Interviewer: The target is the recombination-associated protein RdgC from Bilophila wadsworthia: MSLMKSSISLTIYRLEPSTLANVTGDAIRRFAFRSIDNTPDEKGYGFVPEDDMFADLETSILERGRYMSFGFRIDTRKVPSAILKKHLAEMTRDELQRQGKTFLSKSRKKELKDLCKSRRLSKTEPRPSMTGIAVDTSNGLVYVASTSKSTLELFENYAKTAFGGEMERMYPSTLSASDS

The starting design is a 66-residue minibinder: MRKYKEHFVDYNGIRYRIRVYYDDDDDDDLSNVTYHVPPEAPIDPEADAGSVDVFDILDVVDKFLN

Co-folded model of the target and the binder:
């Protein structure tokens, strides 16, 4: 049976040779994903093994021929507004009853709202996602399996820090001759 | 609105289609250039398309870029 697999969408960058020299297993492992569990953070990101975003980078083989292959994991969590409203209303009612009051000061309202959001975030399971990354170590091309603007912006900034340099978007020469 | 141009690359008995997307915003440059490689049926029935992995696709794109 002959099976053509699913399509791939790519964004491609080029690294200067000095930056490419920094794309090492040690650099990738130094910038490994760390969980946002036990934090109030809405988002966390970092590098993971390409074939298993839950595995440990320390024991993973990243070299694949001339490619350095890894993943860029993003964990996100968000508290639905209806849930926040419900819990805030409960906290407000309890606060008013405890103090024998009929309204809260402006500053206390803000305090409860911030506390409510933080509490609910820490109880919300993050949703993981992973984007495949391949760096061609022979020519410095960086293949990113995403076209998401938010994902690409996060990756660009993270990779700049991890590898010590900017990445430039790669153009095919055939586009330079064309128009609309 | 996003425009694209189509290109074809023959690699290991398979013809791949590459769509190069770019923004149609008038202004300065070809920002947001992205590449889409849809699946293709094998051209050669003896070619084993089931053994094509992501790194073969990257080689196709590399051939296109150079």
């Amino acid at each position: 049976m002959s099976l053509m697999k699913s399509s791939i969408s790519l964004t491609i960058y080029r690294l200067e040779p000095s930056t490419l020299a920094n794309v090492t297993g040690d650099a990738i492992r130094r910038f490994a994903f760390r969980s946002i569990d036990n934090t109030p953070d809405e988002k966390g990101y970092g590098f993971v093994p390409e074939d298993d975003m839950f595995a440990d980078l320390e024991t993973s083989i990243l070299e694949r021929g001339r490619y350095m292959s890894f993943g860029f994991r993003i964990d996100t969590r968000k508290v639905p507004s209806a849930i926040l409203k419900k819990h805030l209303a409960e906290m407000t009612r309890d606060e008013l009853q405890r103090q024998g009051k009929t309204f809260l000061s402006k500053s206390r309202k803000k305090e409860l709202k911030d506390l409510c959001k933080s509490r609910r975030l820490s109880k919300t399971e993050p949703r993981p996602s992973m984007t495949g990354i391949a760096v061609d170590t022979s020519n410095g091309l960086v293949y990113v399996a995403s076209t998401s603007k938010s994902t690409l912006e996060l990756f660009e900034n993270y990779a700049k820090t991890a590898f010590g340099g900017e990445m430039e978007r790669m153009y095919p020469s055939t586009l330079s001759a064309s128009d609309s | 609105m996003r425009k694209y141009k189509e290109h074809f690359v023959d690699y290991n008995g398979i013809r791949y289609r590459i769509r190069v997307y770019y923004d149609d915003d008038d202004d300065d440059d070809l920002s947001n250039v992205t590449y889409h490689v849809p699946p293709e049926a094998p051209i050669d029935p003896e070619a084993d398309a089931g053994s094509v992995d992501v790194f073969d696709i990257l080689d196709v794109v590399d051939k296109f870029l150079n």

Where does it sit?

Designer: Its fourth strand pairs with the target's backbone at Ile8 and Leu10. Its helix lies across target Tyr67 and Tyr143 and reaches a hydrophobic patch of Ile12, Met170 and Pro172, while its other strands cover target Thr174 and Leu175. All structures and binding outcomes here are computed, and none is measured.

Interviewer: What comes of the opening step, Leu30Val/Val33Pro/Pro38Ala?

Designer: Computed binding goes up, making this the current lead. In the binder's third strand, Val30 keeps target Leu175 but gives up Tyr171. Loop residue Pro33 retains target Tyr171 and a backbone hydrogen bond to Arg169, while Ala38 in the fourth strand settles against target Ser7. No mutation can be credited separately.

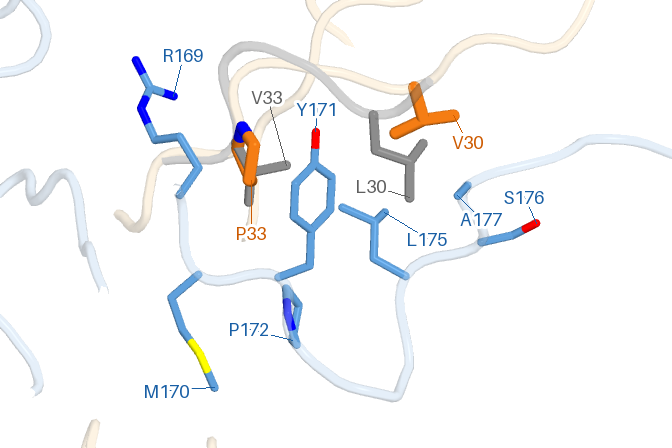
Val33Pro and Leu30Val near target Tyr171 and Leu175, with old side chains gray, new ones orange and target residues blue. In every panel, a dashed line is a polar contact in that particular model; the text counts only contacts that most of the models share.

Interviewer: And Phe64Gln, in the helix?

Designer: The predicted effect is negative. Phenylalanine rests on target Pro172, whereas glutamine finds no lasting partner, and binder Tyr22 loses target Leu175. The proline ring probably prefers a nonpolar neighbor.

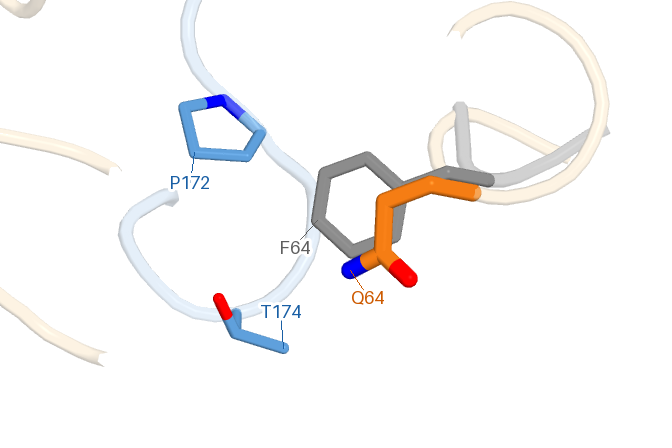
Phe64Gln beside target Pro172 and Thr174.

Interviewer: How about Val30Ile/Pro45Tyr/Phe55Ala?

Designer: Predicted affinity decreases. Binder Ile30 reaches target Tyr171, and loop position 45 stays off the interface. In the helix, Ala55 loses the ring's packing against target Arg64, Tyr67 and Ser69. That is a plausible cause, though not isolated, and contacts elsewhere disappear too.

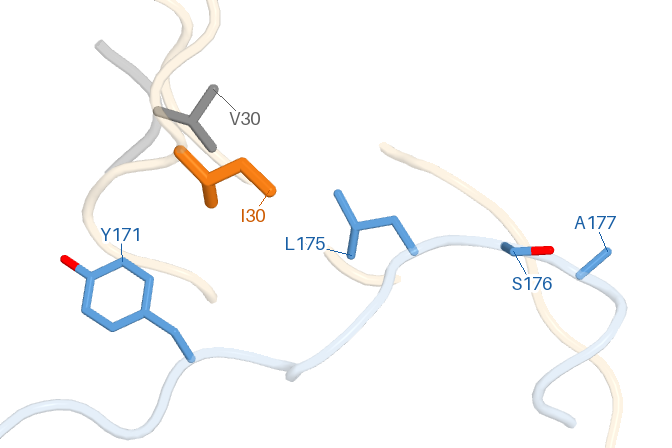
Val30Ile near target Tyr171 and Leu175.

Interviewer: What does Asp59Glu/Phe64Asn do?

Designer: The pair is predicted to be harmful. Binder Glu59 preserves the helix's salt bridge to target Arg66 and hydrogen bond to Tyr67, but binder Asp62 loses its own bridge to that arginine. Asn64 leaves target Pro172 and only grazes Thr174. Either mutation could be responsible.

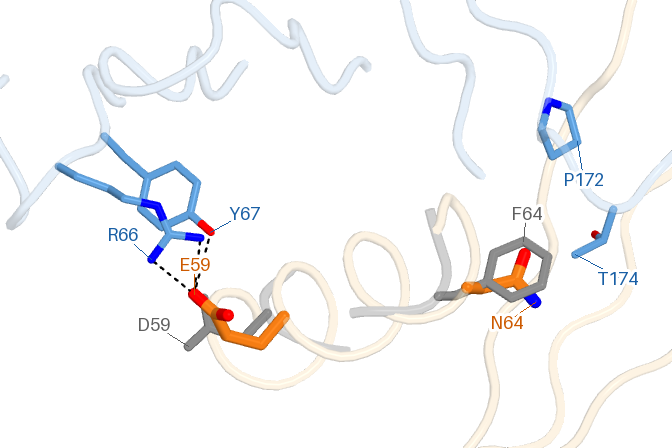
Asp59Glu and Phe64Asn with target Arg66, Tyr67, Pro172 and Thr174.

Interviewer: And Ala38Pro/Asp53Tyr/Leu65Phe?

Designer: Computed binding goes down sharply. Binder Pro38 eases away from target Ser7, while loop position 53, unengaged in the current lead, now meets target Leu3. At the helix end, Phe65 touches target Ile12, Met170 and Pro172 just as leucine does. Binder Tyr35 loses its packing on target Leu10, but other contacts appear, so the contacts don't explain so large a drop.

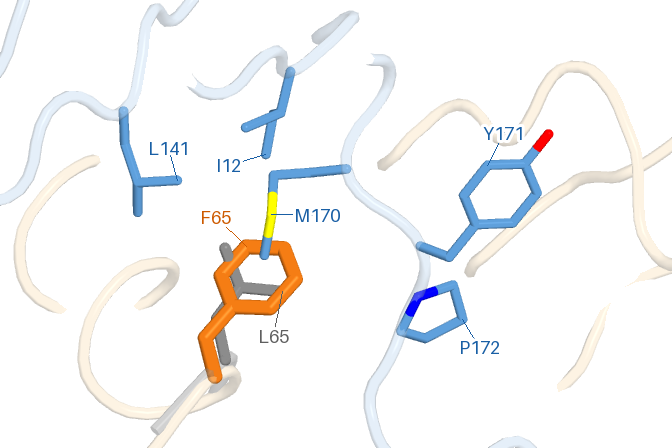
Leu65Phe among target Ile12, Met170 and Pro172.

Interviewer: What happens with Asp59Val/Leu65Val?

Designer: Predicted affinity decreases. Binder Val59 cannot make aspartate's polar bonds to target Arg66 and Tyr67. The shorter Val65 keeps target Met170 but loses Ile12 and Pro172, and the binder's strands shed contacts with target Thr174 and Leu175. These costs can't be separated.

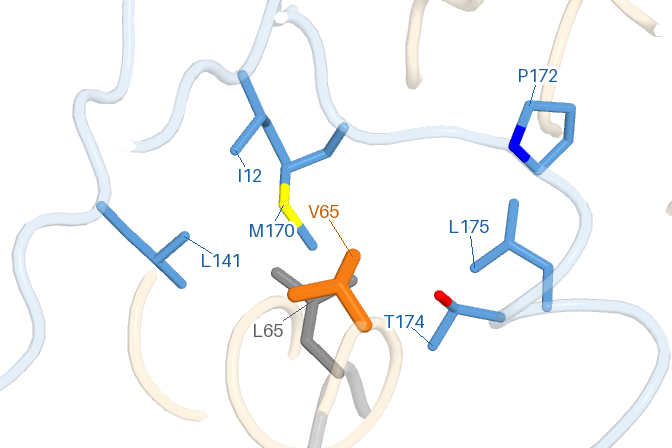
Leu65Val with target Ile12, Met170 and Pro172.

Interviewer: And Leu65Tyr alone?

Designer: The predicted effect is strongly negative. Tyrosine stays against target Met170 and Pro172 but loses Ile12. This step isolates binder position 65, and suggests that the patch suits leucine's size and branched shape better than an aromatic ring.

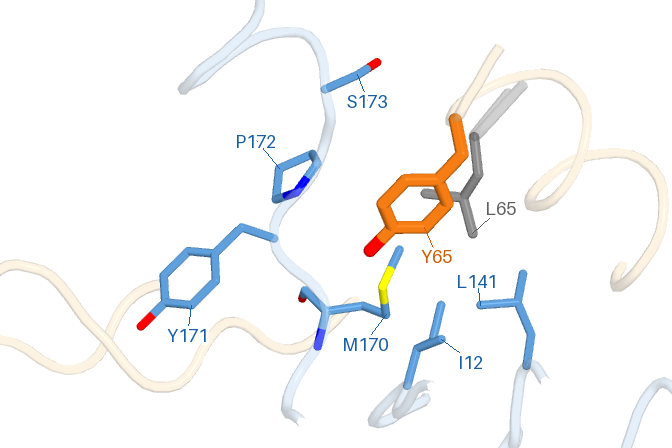
Leu65Tyr near target Ile12, Met170 and Pro172.

Interviewer: What about Asp29Leu/Tyr35Asn/Leu65Trp?

Designer: Computed binding goes down a long way. The variant can't be placed reliably, so its contacts are unknown. In the current lead, binder Asp29 has no stable partner, but Tyr35 pairs with the backbone of target Leu10, lies against Ile12 and Pro172, and hydrogen-bonds to Met170's backbone. Changing it along with binder Leu65 may disrupt that patch from both sides.

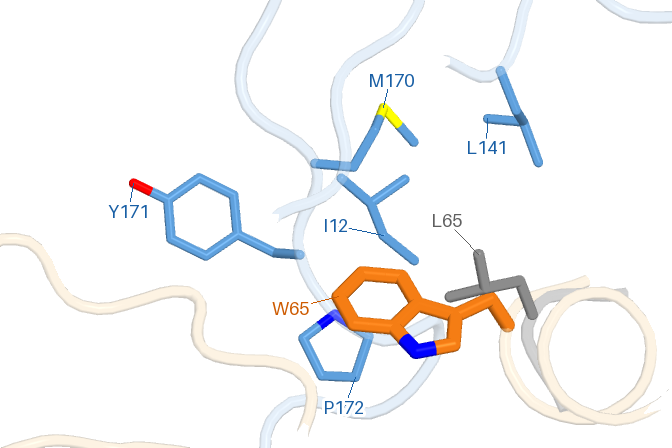
Leu65Trp with target Ile12, Leu141, Met170 and Pro172.

Interviewer: How does Ile57Met fare?

Designer: It is predicted to be helpful and joins the current lead. This helix residue keeps target Ile8 and adds Ser7. Binder Val37 also gains packing on target Ile8, and binder Val52 and Val54 form backbone hydrogen bonds with target Lys5 and Leu3, respectively. Flexible, unbranched methionine may let the target's N-terminal segment settle alongside.

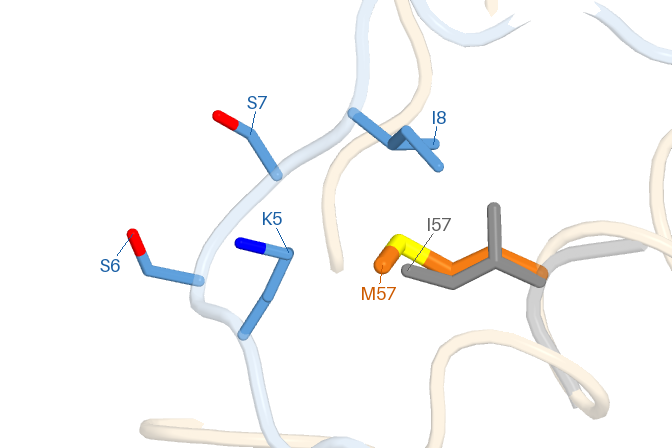
Ile57Met beside target Lys5, Ser6, Ser7 and Ile8.

Interviewer: And Tyr35Glu?

Designer: Predicted affinity decreases steeply, and no trustworthy arrangement of the complex emerges. The tyrosine ring covers target Ile12 and Pro172, so glutamate probably sacrifices that packing while bringing a charge to a nonpolar surface.

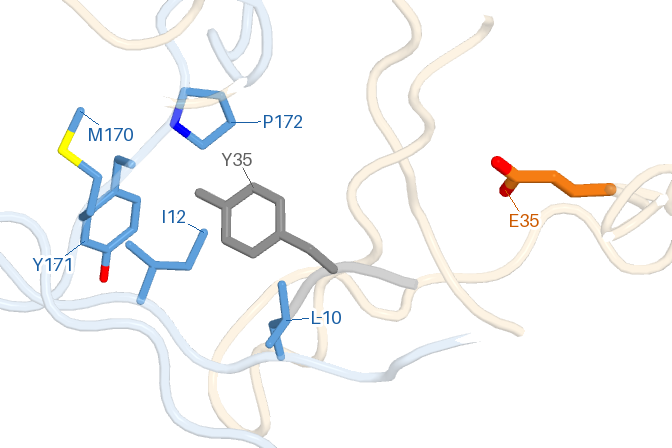
Tyr35Glu laid onto the earlier design's pose, near target Leu10, Ile12, Met170 and Pro172.

Interviewer: What of Pro33Ala/Ser51Asn?

Designer: Computed binding is about level, so the current lead stays. Binder Ala33 keeps the backbone bond to target Arg169 but loses packing there and on Tyr171. In another loop, Asn51 closes in on target Met4 and Lys5 and hydrogen-bonds to Ser6's backbone. Gains and losses may cancel.

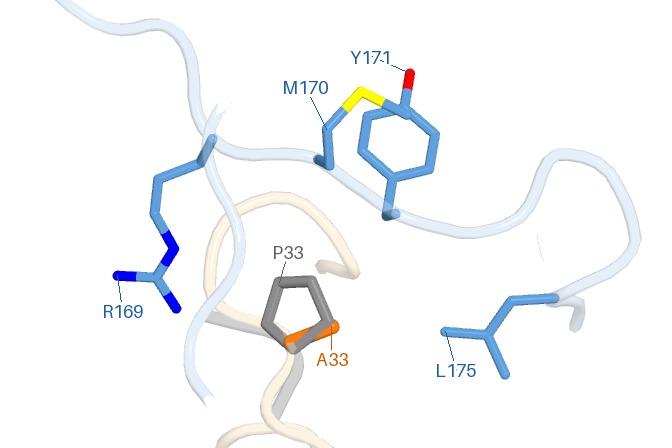
Pro33Ala near target Arg169 and Tyr171.

Interviewer: And Phe55Ile?

Designer: It is predicted to be harmless, but brings no gain and isn't kept. Isoleucine holds on to target Tyr67 while losing Arg64 and Ser69. Covering that tyrosine, which alanine fails to do, may be the main job of a nonpolar residue here.

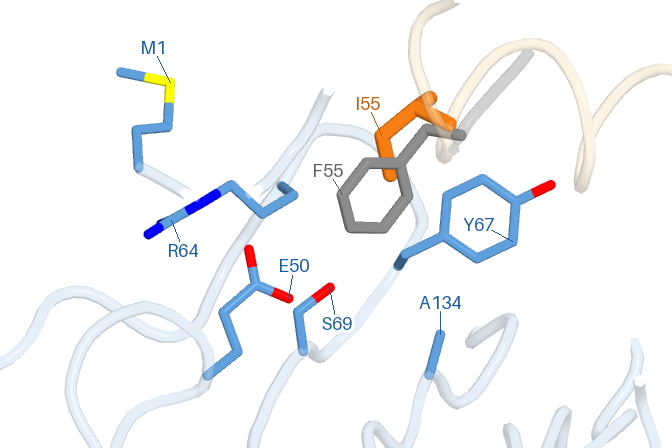
Phe55Ile with target Arg64, Tyr67 and Ser69.

Interviewer: What does His7Tyr/Phe55Tyr/Leu58Met give?

Designer: The predicted effect is neutral, leaving the current lead in place. In the binder's first strand, Tyr7 adds a hydrogen bond to target Thr174, and binder Tyr55 adds bonds to target Glu50 and Ser69. Helix residue Met58 keeps target Tyr143 but trades Leu10 and Tyr67 for Ala134, which might offset those additions.

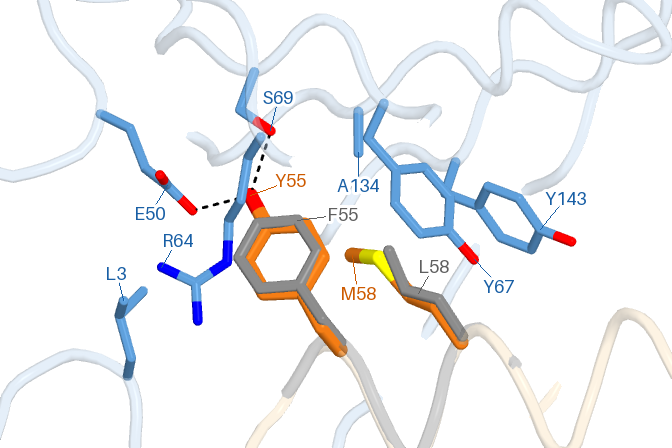
Phe55Tyr and Leu58Met among target Glu50, Tyr67, Ser69, Ala134 and Tyr143.

Interviewer: And Asp28Gly/Phe55Tyr?

Designer: Predicted affinity increases, and both mutations enter the current lead. Binder Tyr55 keeps its ring against target Arg64 and Tyr67 and gains hydrogen bonds to Glu50 and Ser69, as its hydroxyl allows. Binder Asn32 and Asp53 also gain bonds to target Arg169 and Ser2. Position 28, in the third strand, has no steady partner before or after, so tyrosine is the likelier contributor, though glycine could act indirectly.

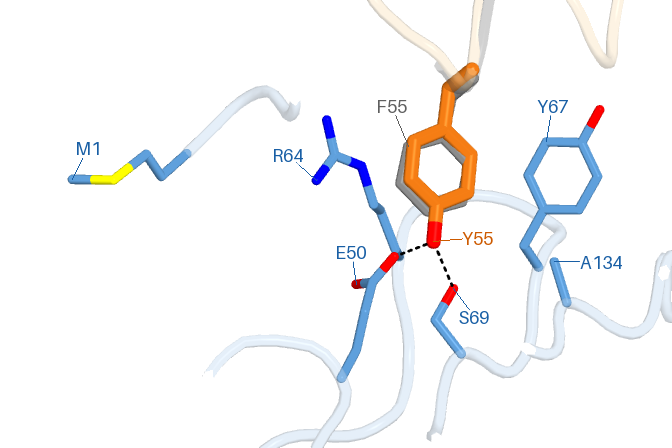
Phe55Tyr beside target Glu50, Arg64, Tyr67 and Ser69.

Interviewer: What about Tyr35Trp/Ala38Gly?

Designer: Computed binding is essentially unchanged, and neither is carried forward. Binder Trp35 keeps the strand pairing and covers target Leu10, Ile12 and Pro172, but lacks the bond to Met170. Gly38 merely brushes target Ser6 and Ser7, and binder Phe64 and Leu65 lose target Pro172. The ring at 35 seems to matter more than the hydroxyl.

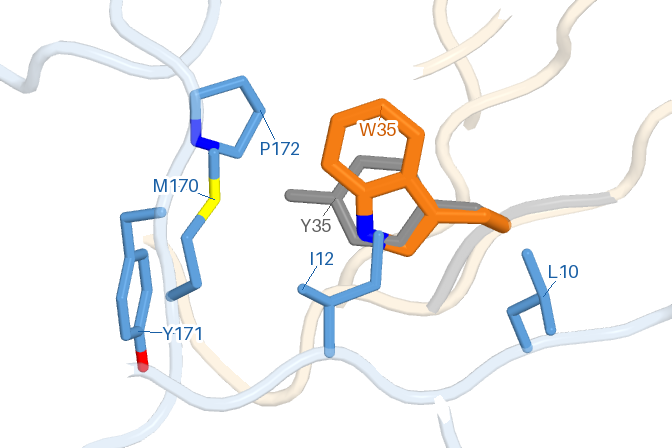
Tyr35Trp with target Leu10, Ile12, Met170 and Pro172.

Interviewer: Which design is best overall?

Designer: The one carrying Asp28Gly/Leu30Val/Val33Pro/Pro38Ala/Phe55Tyr/Ile57Met, with predicted binding far above the start and a confidently modelled interface: MRKYKEHFVDYNGIRYRIRVYYDDDDDGDVSNPTYHVAPEAPIDPEADAGSVDVYDMLDVVDKFLN

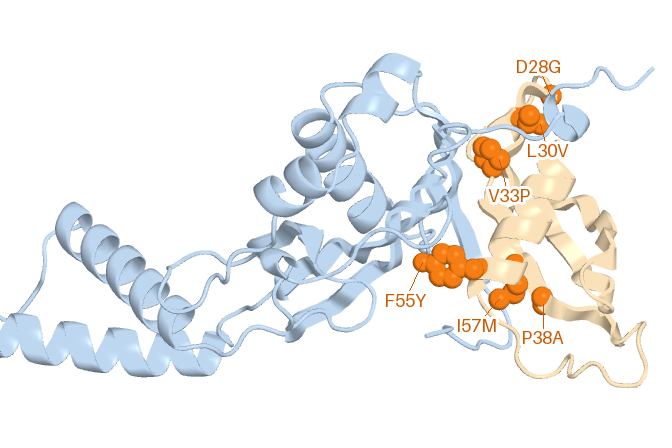
The whole final complex, target pale blue and binder pale orange, with side chains that differ from the start as orange spheres.

Interviewer: So what does this target want from a binder?

Designer: The predictions favor a strand paired with target Ile8 and Leu10, and nonpolar cover for target Ile12, Met170 and Pro172, supplied by an aromatic at binder position 35, phenylalanine at 64 and leucine at 65. They favor methionine at 57 beside the target's N-terminal segment. Position 55 appears to need enough bulk to reach target Tyr67, probably best as a tyrosine that also bonds to Glu50 and Ser69. Keeping binder Asp59 opposite target Arg66 looks sensible, though no step isolates it.

They disfavor glutamate at 35, glutamine at 64 and tyrosine at 65. Combined steps also cast doubt on asparagine at 35 or 64, alanine at 55, and valine or other aromatics at 65.